The target is a DUF6285 domain-containing protein from Nocardioides, and the sequence used here may be just one domain of it.

Target sequence: MTSTAVSVHDRPDPIELIDAVREYLDHPPPDAGRDRLHRRVASNVLTTVARQLAAAAEDEAVHRDRLAALGVRDNAALAALAAGMDEDDPRFPELVAALADWAEQKVRVSNPRYLETT

The binding site is mostly helical. It includes an alanine-rich stretch of the target from N75 to A83, a short loop, and a largely nonpolar surface running from F92 through V96 and W102 to V107. The binder is an 81-residue miniprotein.

Starting binder: DDDDEEEEEMKKAAEEFLKKIEKEGEGEAADWAKGLLKIIKYLDSLREAGIPPPPGVPPLPFFLATIPPLILHLIWLIINR

Modelled complex:
Amino acid sequence: MTSTAVSVHDRPDPIELIDAVREYLDHPPPDAGRDRLHRRVASNVLTTVARQLAAAAEDEAVHRDRLAALGVRDNAALAALAAGMDEDDPRFPELVAALADWAEQKVRVSNPRYLETT
Amino acid sequence: DDDDEEEEEMKKAAEEFLKKIEKEGEGEAADWAKGLLKIIKYLDSLREAGIPPPPGVPPLPFFLATIPPLILHLIWLIINR
């Protein structure tokens, strides 16, 4: 059973990147030099998409392990744990660390410059 | 001084948004808002007391810098209810 309830969602997605490559293929530039350059760029984009899809799967596996370590089954249960855990609970620092790590994981994909301020 | 003012503004903006979601949201989004507010208050109390965060726990400014991805996640939950 596949559930989006455990996924990490970031935009733009690989489908949007693939669509940009498709648009190039449909409307290549008329100049042969530019076409060769754009073709190389399109190839690099597809390579990056392949890596993002592979990294996305690994990122989801890391997140599933994070959920398991905290004793919850999915993102909704993690949210309920956070909402219900007393700040004085000896496990609260572990919860905070896990959420911060998840947020860093998201930032690393979308805007890694954000992490430079630490 | 400038960093402290920016941090306080970021904290207040995050708290205002999360409080709105906590009151008006439902289910998972409301739970996240409640939990994140709790974490912000916890880290703020450590900062105000001059207590260093425990191992693995980020200081308040670092946590606030990571809030935008979590807020985007909350918005996604609301849109895709």
């Amino acid at each position: 059973m596949t559930s989006t309830a455990v996924s990490v969602h970031d935009r733009p997605d690989p489908i949007e990147l693939i669509d940009a490559v498709r648009e190039y293929l449909d409307h290549p530039p008329p100049d042969a030099g530019r076409d060769r350059l754009h073709r190389r760029v399109a190839s690099n984009v597809l390579t990056t998409v392949a890596r993002q899809l592979a990294a996305a799967a690994e990122d989801e596996a890391v997140h599933r392990d994070r959920l398991a370590a905290l004793g919850v089954r999915d993102n909704a249960a993690l949210a309920a744990l956070a909402a219900g855990m007393d700040e004085d609970d000896p496990r609260f620092p572990e919860l905070v660390a896990a959420l911060a790590d998840w947020a860093e994981q998201k930032v690393r994909v979308s805007n890694p410059r954000y992490l430079e301020t630490t | 001084d400038d960093d402290d003012e920016e941090e306080e503004e970021m904290k207040k903006a995050a708290e205002e948004f999360l409080k709105k979601i906590e009151k008006e949201g439902e289910g998972e989004a409301a739970d996240w808002a409640k939990g994140l507010l709790k974490i912000i208050k916890y880290l703020d109390s450590l900062r105000e007391a001059g207590i260093p965060p425990p191992p693995g726990v980020p200081p308040l400014p670092f946590f606030l810098a990571t809030i935008p991805p979590l807020i985007l996640h909350l918005i996604w939950l609301i849109i895709n209810r």

The binder meets the site with helix 2, helix 3 and the loop between them. Each variant is made from the current lead, initially this starting design, and compared with it. Nothing here was measured: all structures and effects on binding are computed predictions.

## Variant 1

What happens when binder helix 2 takes D31L and helix 3 takes P69V?

Result: The predicted effect is neutral, and the starting design remains the current lead. Binder L31 lies against target A79, A80 and A83, as the aspartate did, and V69 keeps the proline's contacts with target K106 and V107. Neither finds a new partner, while binder K38 loses its hydrogen bond to the target's A82 backbone.

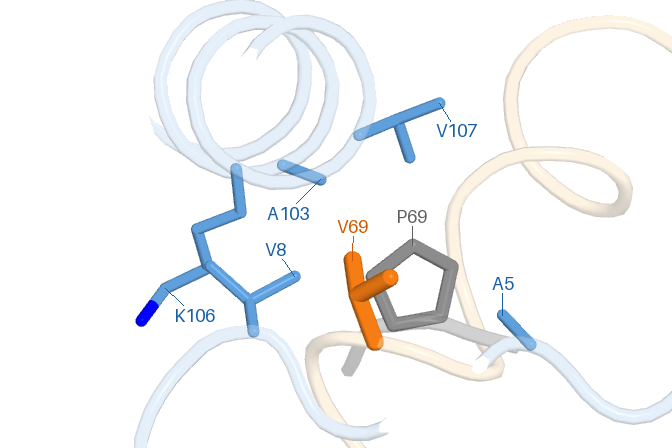
P69V, with the old side chain in gray, the new one in orange, and target residues including A103, K106 and V107 in blue. These views use one predicted model apiece and draw its polar contacts as dashes; the text goes by what most predictions agree on, which may be fewer bonds.

## Variant 2

How does D31F fare alongside V57I in the binder's loop?

Result: The pair gives a large predicted loss. F31 meets the same target alanines as D31, while I57 keeps target V96 but loses P93. An aromatic ring may fit the alanine surface poorly, or isoleucine may unsettle the loop, but the contacts hardly explain so large a drop.

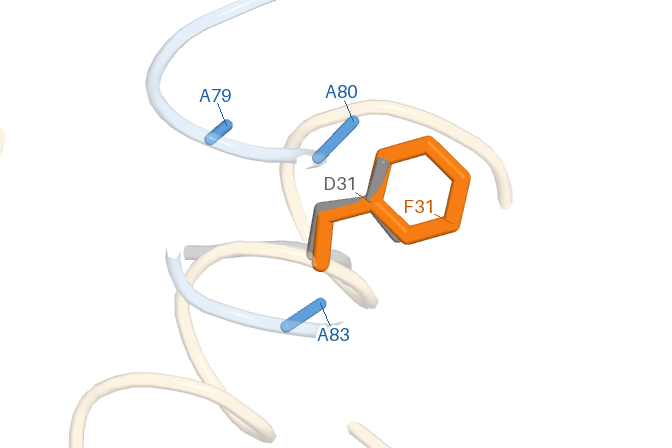
D31F beside target A79, A80 and A83.

## Variant 3

What follows from T66I and P69A, both in binder helix 3?

Result: This is a predicted gain, and the variant becomes the current lead. T66 only grazed target A103, whereas I66 rests against A100, A103 and E104. Position 69 keeps target K106 and trades V107 for A103, and binder L70 now reaches K106. Isoleucine probably covers the alanine methyl groups better than polar threonine, and A69 may let the helix settle, though the two contributions cannot be separated.

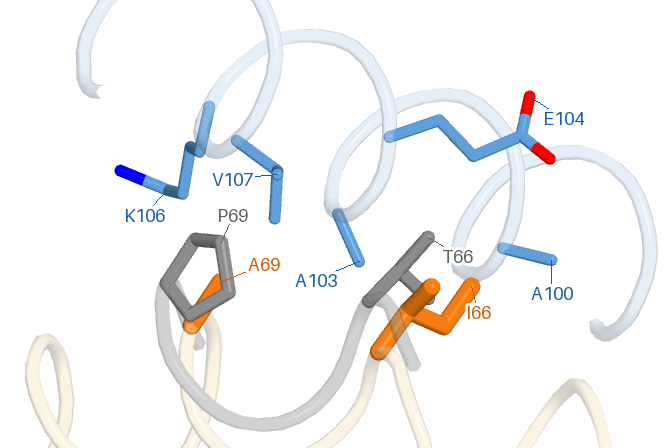
T66I and P69A with target A100, A103, E104, K106 and V107.

## Variant 4

What do G35S in helix 2 and F62V in helix 3 do?

Result: The predicted effect is negative. Where glycine made scant contact, S35 touches target A82 and hydrogen-bonds to the A83 backbone. However, V62 loses the contact that F62 had with target E104. The new bond may not make up for the missing ring, or serine may itself crowd a tight spot.

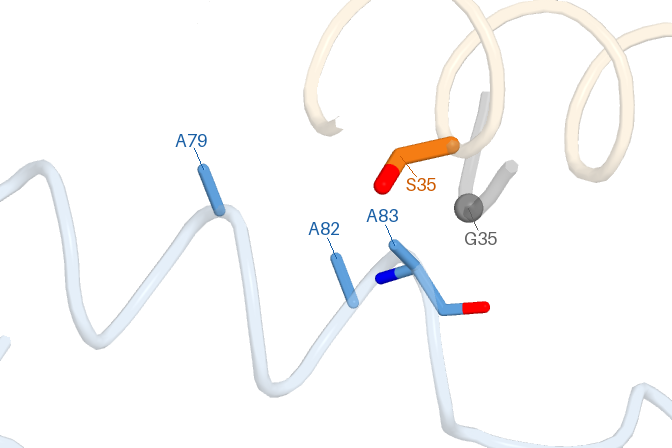
G35S next to target A79, A82 and A83.

## Variant 5

Suppose helix 3 receives L70V and H73F. What changes?

Result: A predicted loss follows. L70 lay against target W102, A103 and K106, but the shorter valine only brushes A103. F73, like the histidine, makes little contact. Binder I66 gains target V107, while the links from binder K38 to A82 and from A69 to K106 disappear. Reduced reach at position 70 is a plausible cause.

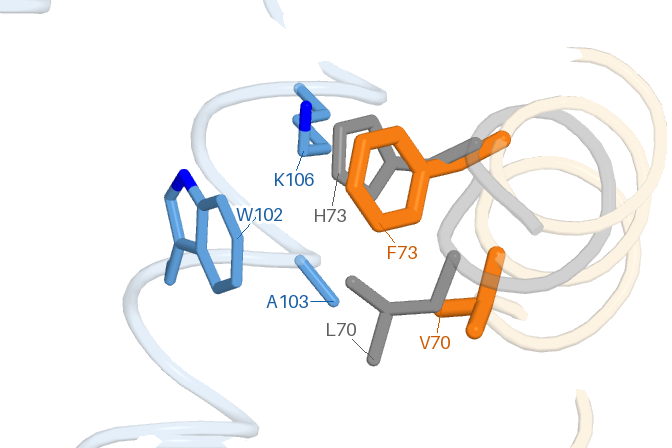
L70V and H73F near target W102, A103 and K106, with the old binder laid onto the new pose.

## Variant 6

What is the effect of K38R in helix 2 combined with A69D?

Result: The predicted effect is strongly negative. R38 preserves lysine's hydrogen bonds to the backbone of target A82, A83 and M85, but leaves F92. D69 touches target V107 instead of A103 and K106, and binder L70 also loses K106. A carboxylate is costly to shield from water, which may make it a poor fit here.

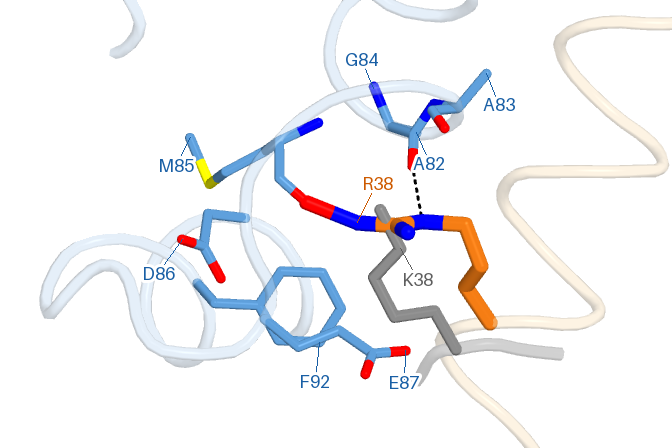
K38R with target A82 through E87 and F92.

## Variant 7

How does the binder respond to Y42R in helix 2 plus A69L?

Result: There is a large predicted loss. Y42 covered target F92 and V96, whereas R42 keeps F92 but exchanges V96 for E87. L69 shifts from target A103 and K106 to V107, and binder F62 and L70 lose E104 and K106, respectively. Both a thinner hydrophobic cover and crowding under helix 3 could contribute.

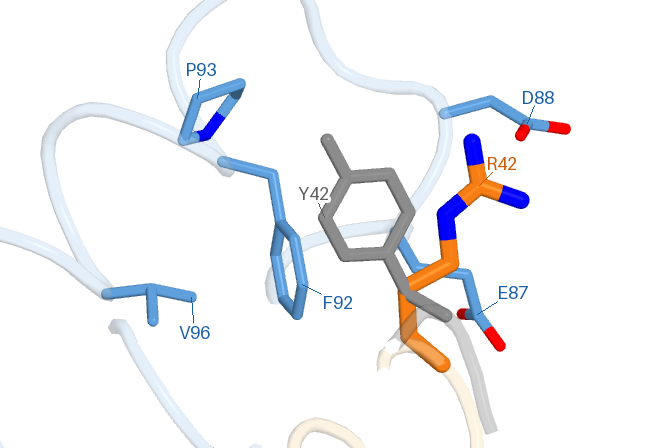
Y42R among target E87, D88, F92, P93 and V96.

## Variant 8

What if K38R is paired with I66F?

Result: The outcome is a predicted loss. Arginine again keeps the backbone hydrogen bonds and gives up target F92. F66 reaches target V107 at the expense of A100, while binder F62 loses E104 and L70 loses W102. The ring may be too bulky for its neighbors to stay seated.

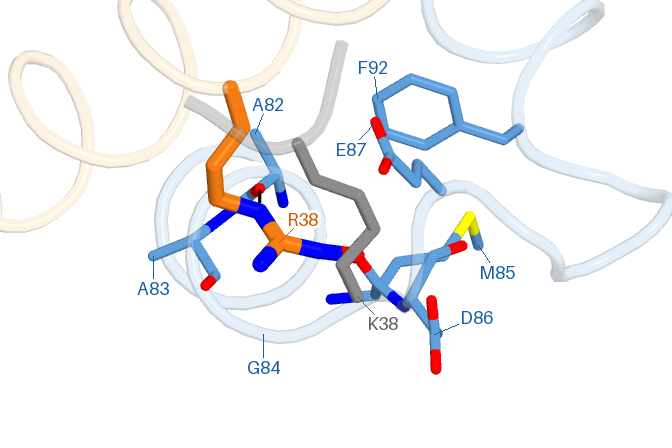
K38R beside target residues including A82, A83, M85 and F92.

## Variant 9

What comes of enlarging two nonpolar binder residues with V57L and A69V?

Result: The predicted effect is negative. L57 adds target A97, and V69 adds V107 and a backbone hydrogen bond to K106. Meanwhile, binder P54 parts from target P93, and L70 from K106. The local additions seem to come at their neighbors' expense.

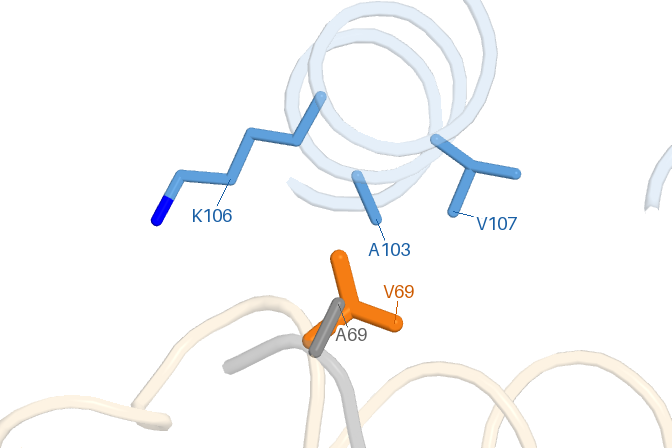
A69V facing target A103, K106 and V107.

## Variant 10

How do A65G and L70D in helix 3 affect the complex?

Result: They bring a predicted loss, and the binder shifts position. D70 abandons target W102, A103 and K106 and merely skims R11. The backbone hydrogen bond at position 65 moves from target Y114 to K106, and contacts rearrange as far away as binder K38. Charge probably suits the leucine's site poorly, and glycine may loosen the helix.

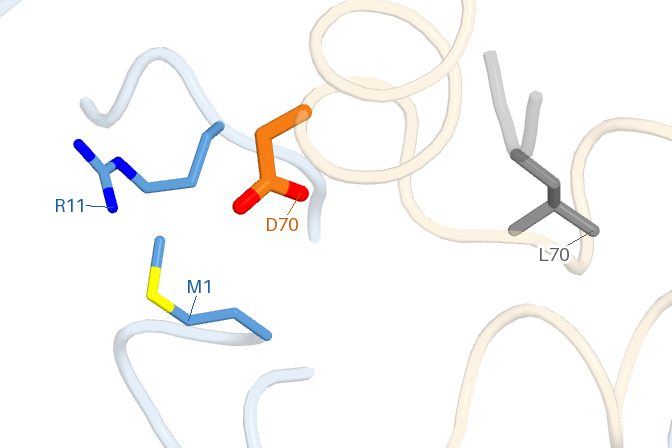
L70D with target M1 and R11, the old binder overlaid on the new pose.

## Variant 11

What happens with E28L in helix 2 and R81A at the binder's C-terminus?

Result: This yields a predicted loss. L28 touches target A76 just as glutamate did, and position 81 has no lasting contact in either form. Binder F62 loses target E104, but contacts at the edited positions offer no explanation.

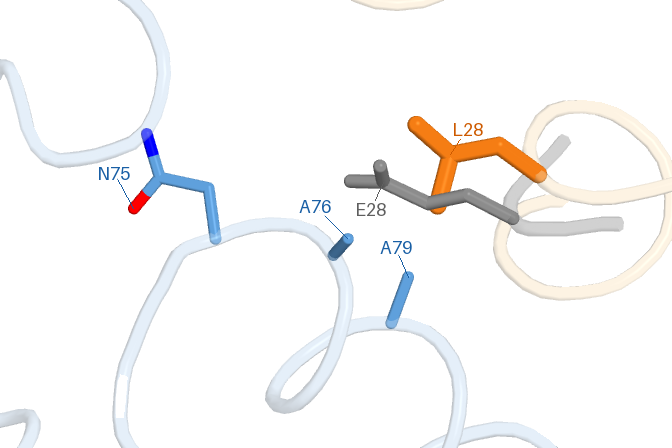
E28L near target N75, A76 and A79.

## Variant 12

What do I39Y in helix 2 and A69T do together?

Result: The predicted loss is large, and the binder can no longer be placed reliably. In the current lead, I39 touches target V96 and A69 touches A103 and K106. Larger, more polar side chains may not fit these spots, but there are no trustworthy new contacts to confirm that.

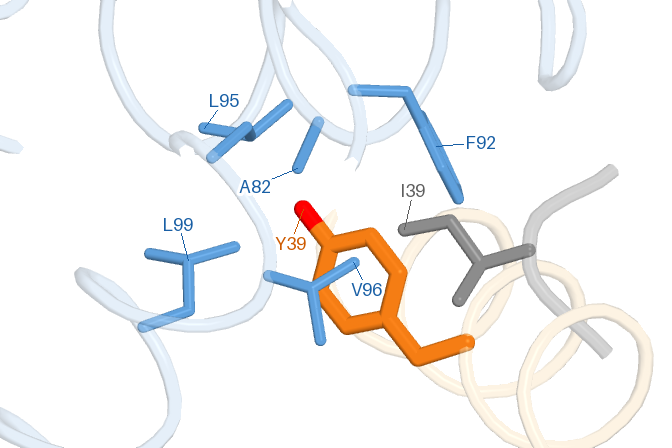
I39Y with target A82, F92, L95, V96 and L99.

## Variant 13

How does Y42F fare with the loop edit G56A?

Result: Predicted binding is essentially unchanged, so neither edit is kept. F42 covers target F92 and V96 as tyrosine did, suggesting that the ring matters more than the hydroxyl. Position 56 stays at the fringe of target A97.

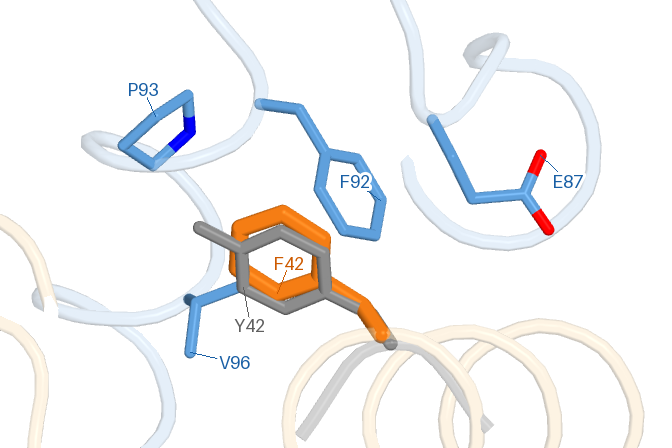
Y42F beside target E87, F92, P93 and V96.

## Variant 14

What if the binder gains tryptophans through I39W and G56W?

Result: The predicted effect is strongly negative, with no dependable bound arrangement. I39 sat against target V96, while G56 scarcely met A97. The echo of variant 12 suggests that position 39 lacks room for a large ring, although neither variant changes it alone.

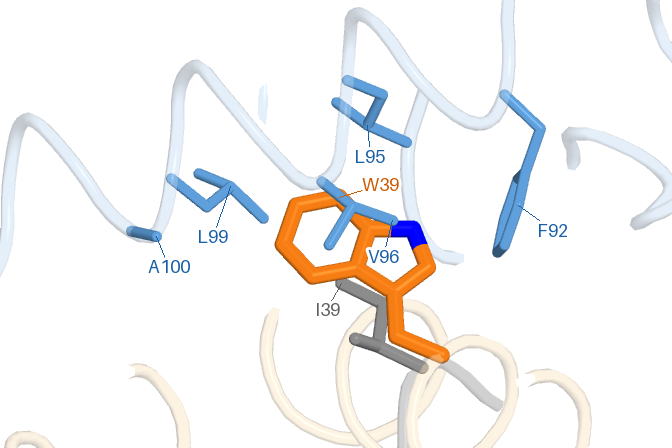
I39W near target F92, L95, V96, L99 and A100, with the variant laid onto the earlier design's pose.

## Variant 15

What follows from E28Y together with G56I?

Result: It is a predicted loss. Y28 extends beyond target A76 to N75 and A79 and hydrogen-bonds to D10. I56 settles against target A97, and binder I39 gains L99. Yet binder K38 loses target F92 and its bond to A82, and A69 loses K106. New contacts at the rim may be worth less than those they disturb.

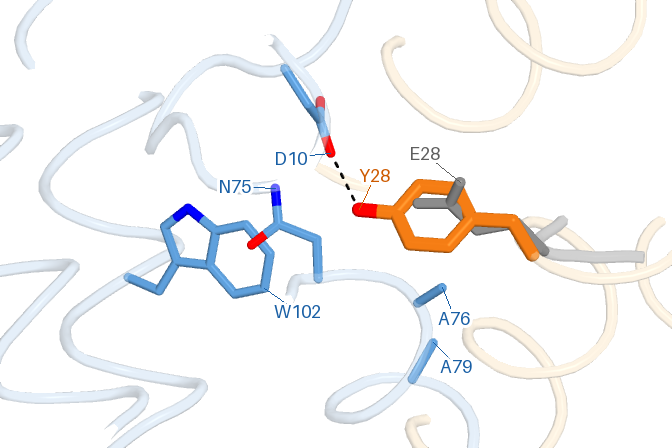
E28Y with target D10, N75, A76, A79 and W102, the old binder superimposed on the new pose.

## Variant 16

How does E28M perform with I79V, near the end of helix 3?

Result: The predicted effect is negative. M28 keeps target A76 and adds N75, position 79 remains without a stable contact, and binder L70 loses target K106. The cause is unclear, but every variant replacing E28 has lost ground, so glutamate may suit this edge.

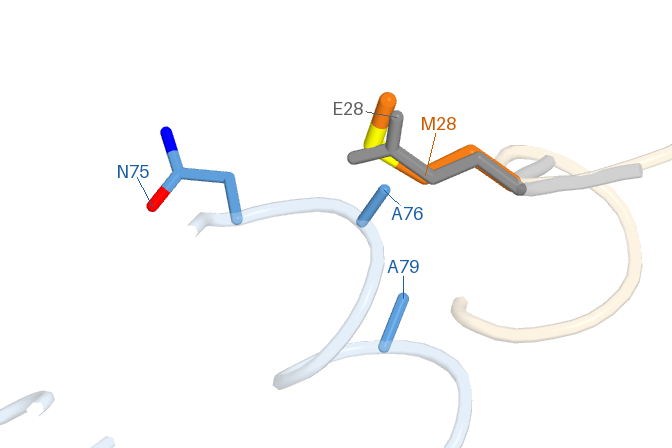
E28M alongside target N75, A76 and A79.

## Variant 17

What is the effect of the adjacent helix 2 edits D31A and W32F?

Result: The prediction stays about level, and the current lead stands. A31 retains only target A79, while F32 keeps A79, L99 and W102 but loses L78. Binder L70 also loses target K106. Possibly in compensation, binder E28 hydrogen-bonds to the target's A76 backbone and I39 reaches L99.

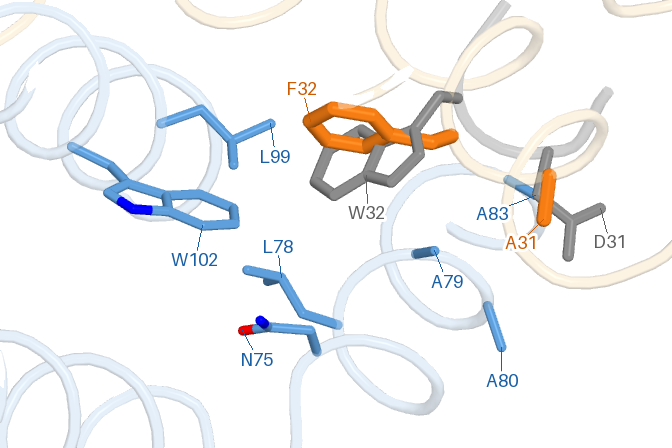
D31A and W32F with target residues including L78, A79, A83, L99 and W102.

## Variant 18

What happens when W32F is combined with Y42W?

Result: The predicted effect is positive, and both edits enter the current lead. F32 keeps target L78, A79 and W102 and exchanges L99 for N75. W42 holds target F92 and V96 while spreading to E87 and P93. Since W32F was neutral alongside D31A, the broader ring at 42 is the likelier contributor, though neither edit is isolated.

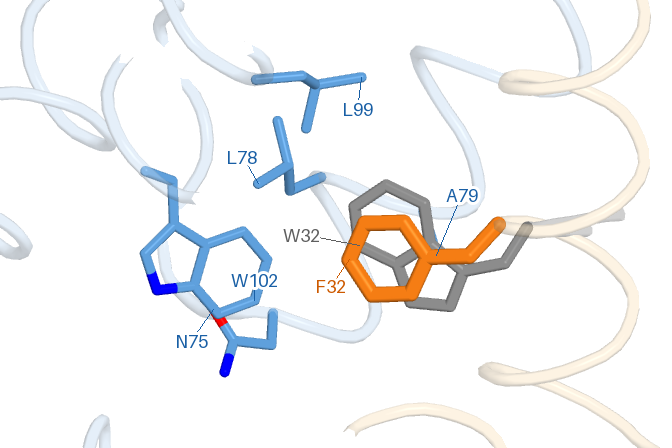
W32F among target N75, L78, A79, L99 and W102.

## What this target wants

The best design overall is variant 18, which carries W32F, Y42W, T66I and P69A. It shows a large predicted gain over the start, and its interface is modelled with confidence.

Final binder: DDDDEEEEEMKKAAEEFLKKIEKEGEGEAADFAKGLLKIIKWLDSLREAGIPPPPGVPPLPFFLAIIPALILHLIWLIINR

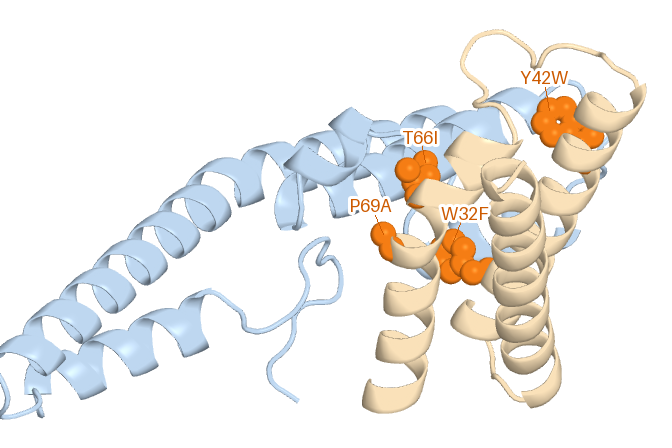
The whole final complex, with the target in pale blue, the binder in pale orange, and side chains that differ from the start as orange spheres.

Because edits came in pairs, preferences at single positions are inferences. On binder helix 2, the predictions favor an aromatic residue at 32 against target A79 and W102, and a broad ring at 42 over F92, P93 and V96. Between these, they favor lysine at 38, which bonds to the target backbone while touching F92, and isoleucine at 39. Glutamate is preferred at 28, and valine at loop position 57.

On binder helix 3, the predictions favor phenylalanine at 62, isoleucine at 66 over target A100 and A103, a small alanine at 69, and leucine at 70 reaching W102 and K106. They argue against large rings at 31, 39 and 66, arginine at 38 or 42, bulk or charge at 69, and a shorter or charged residue at 70. Overall, they favor nonpolar side chains sized to cover this alanine-rich surface without dislodging their neighbors.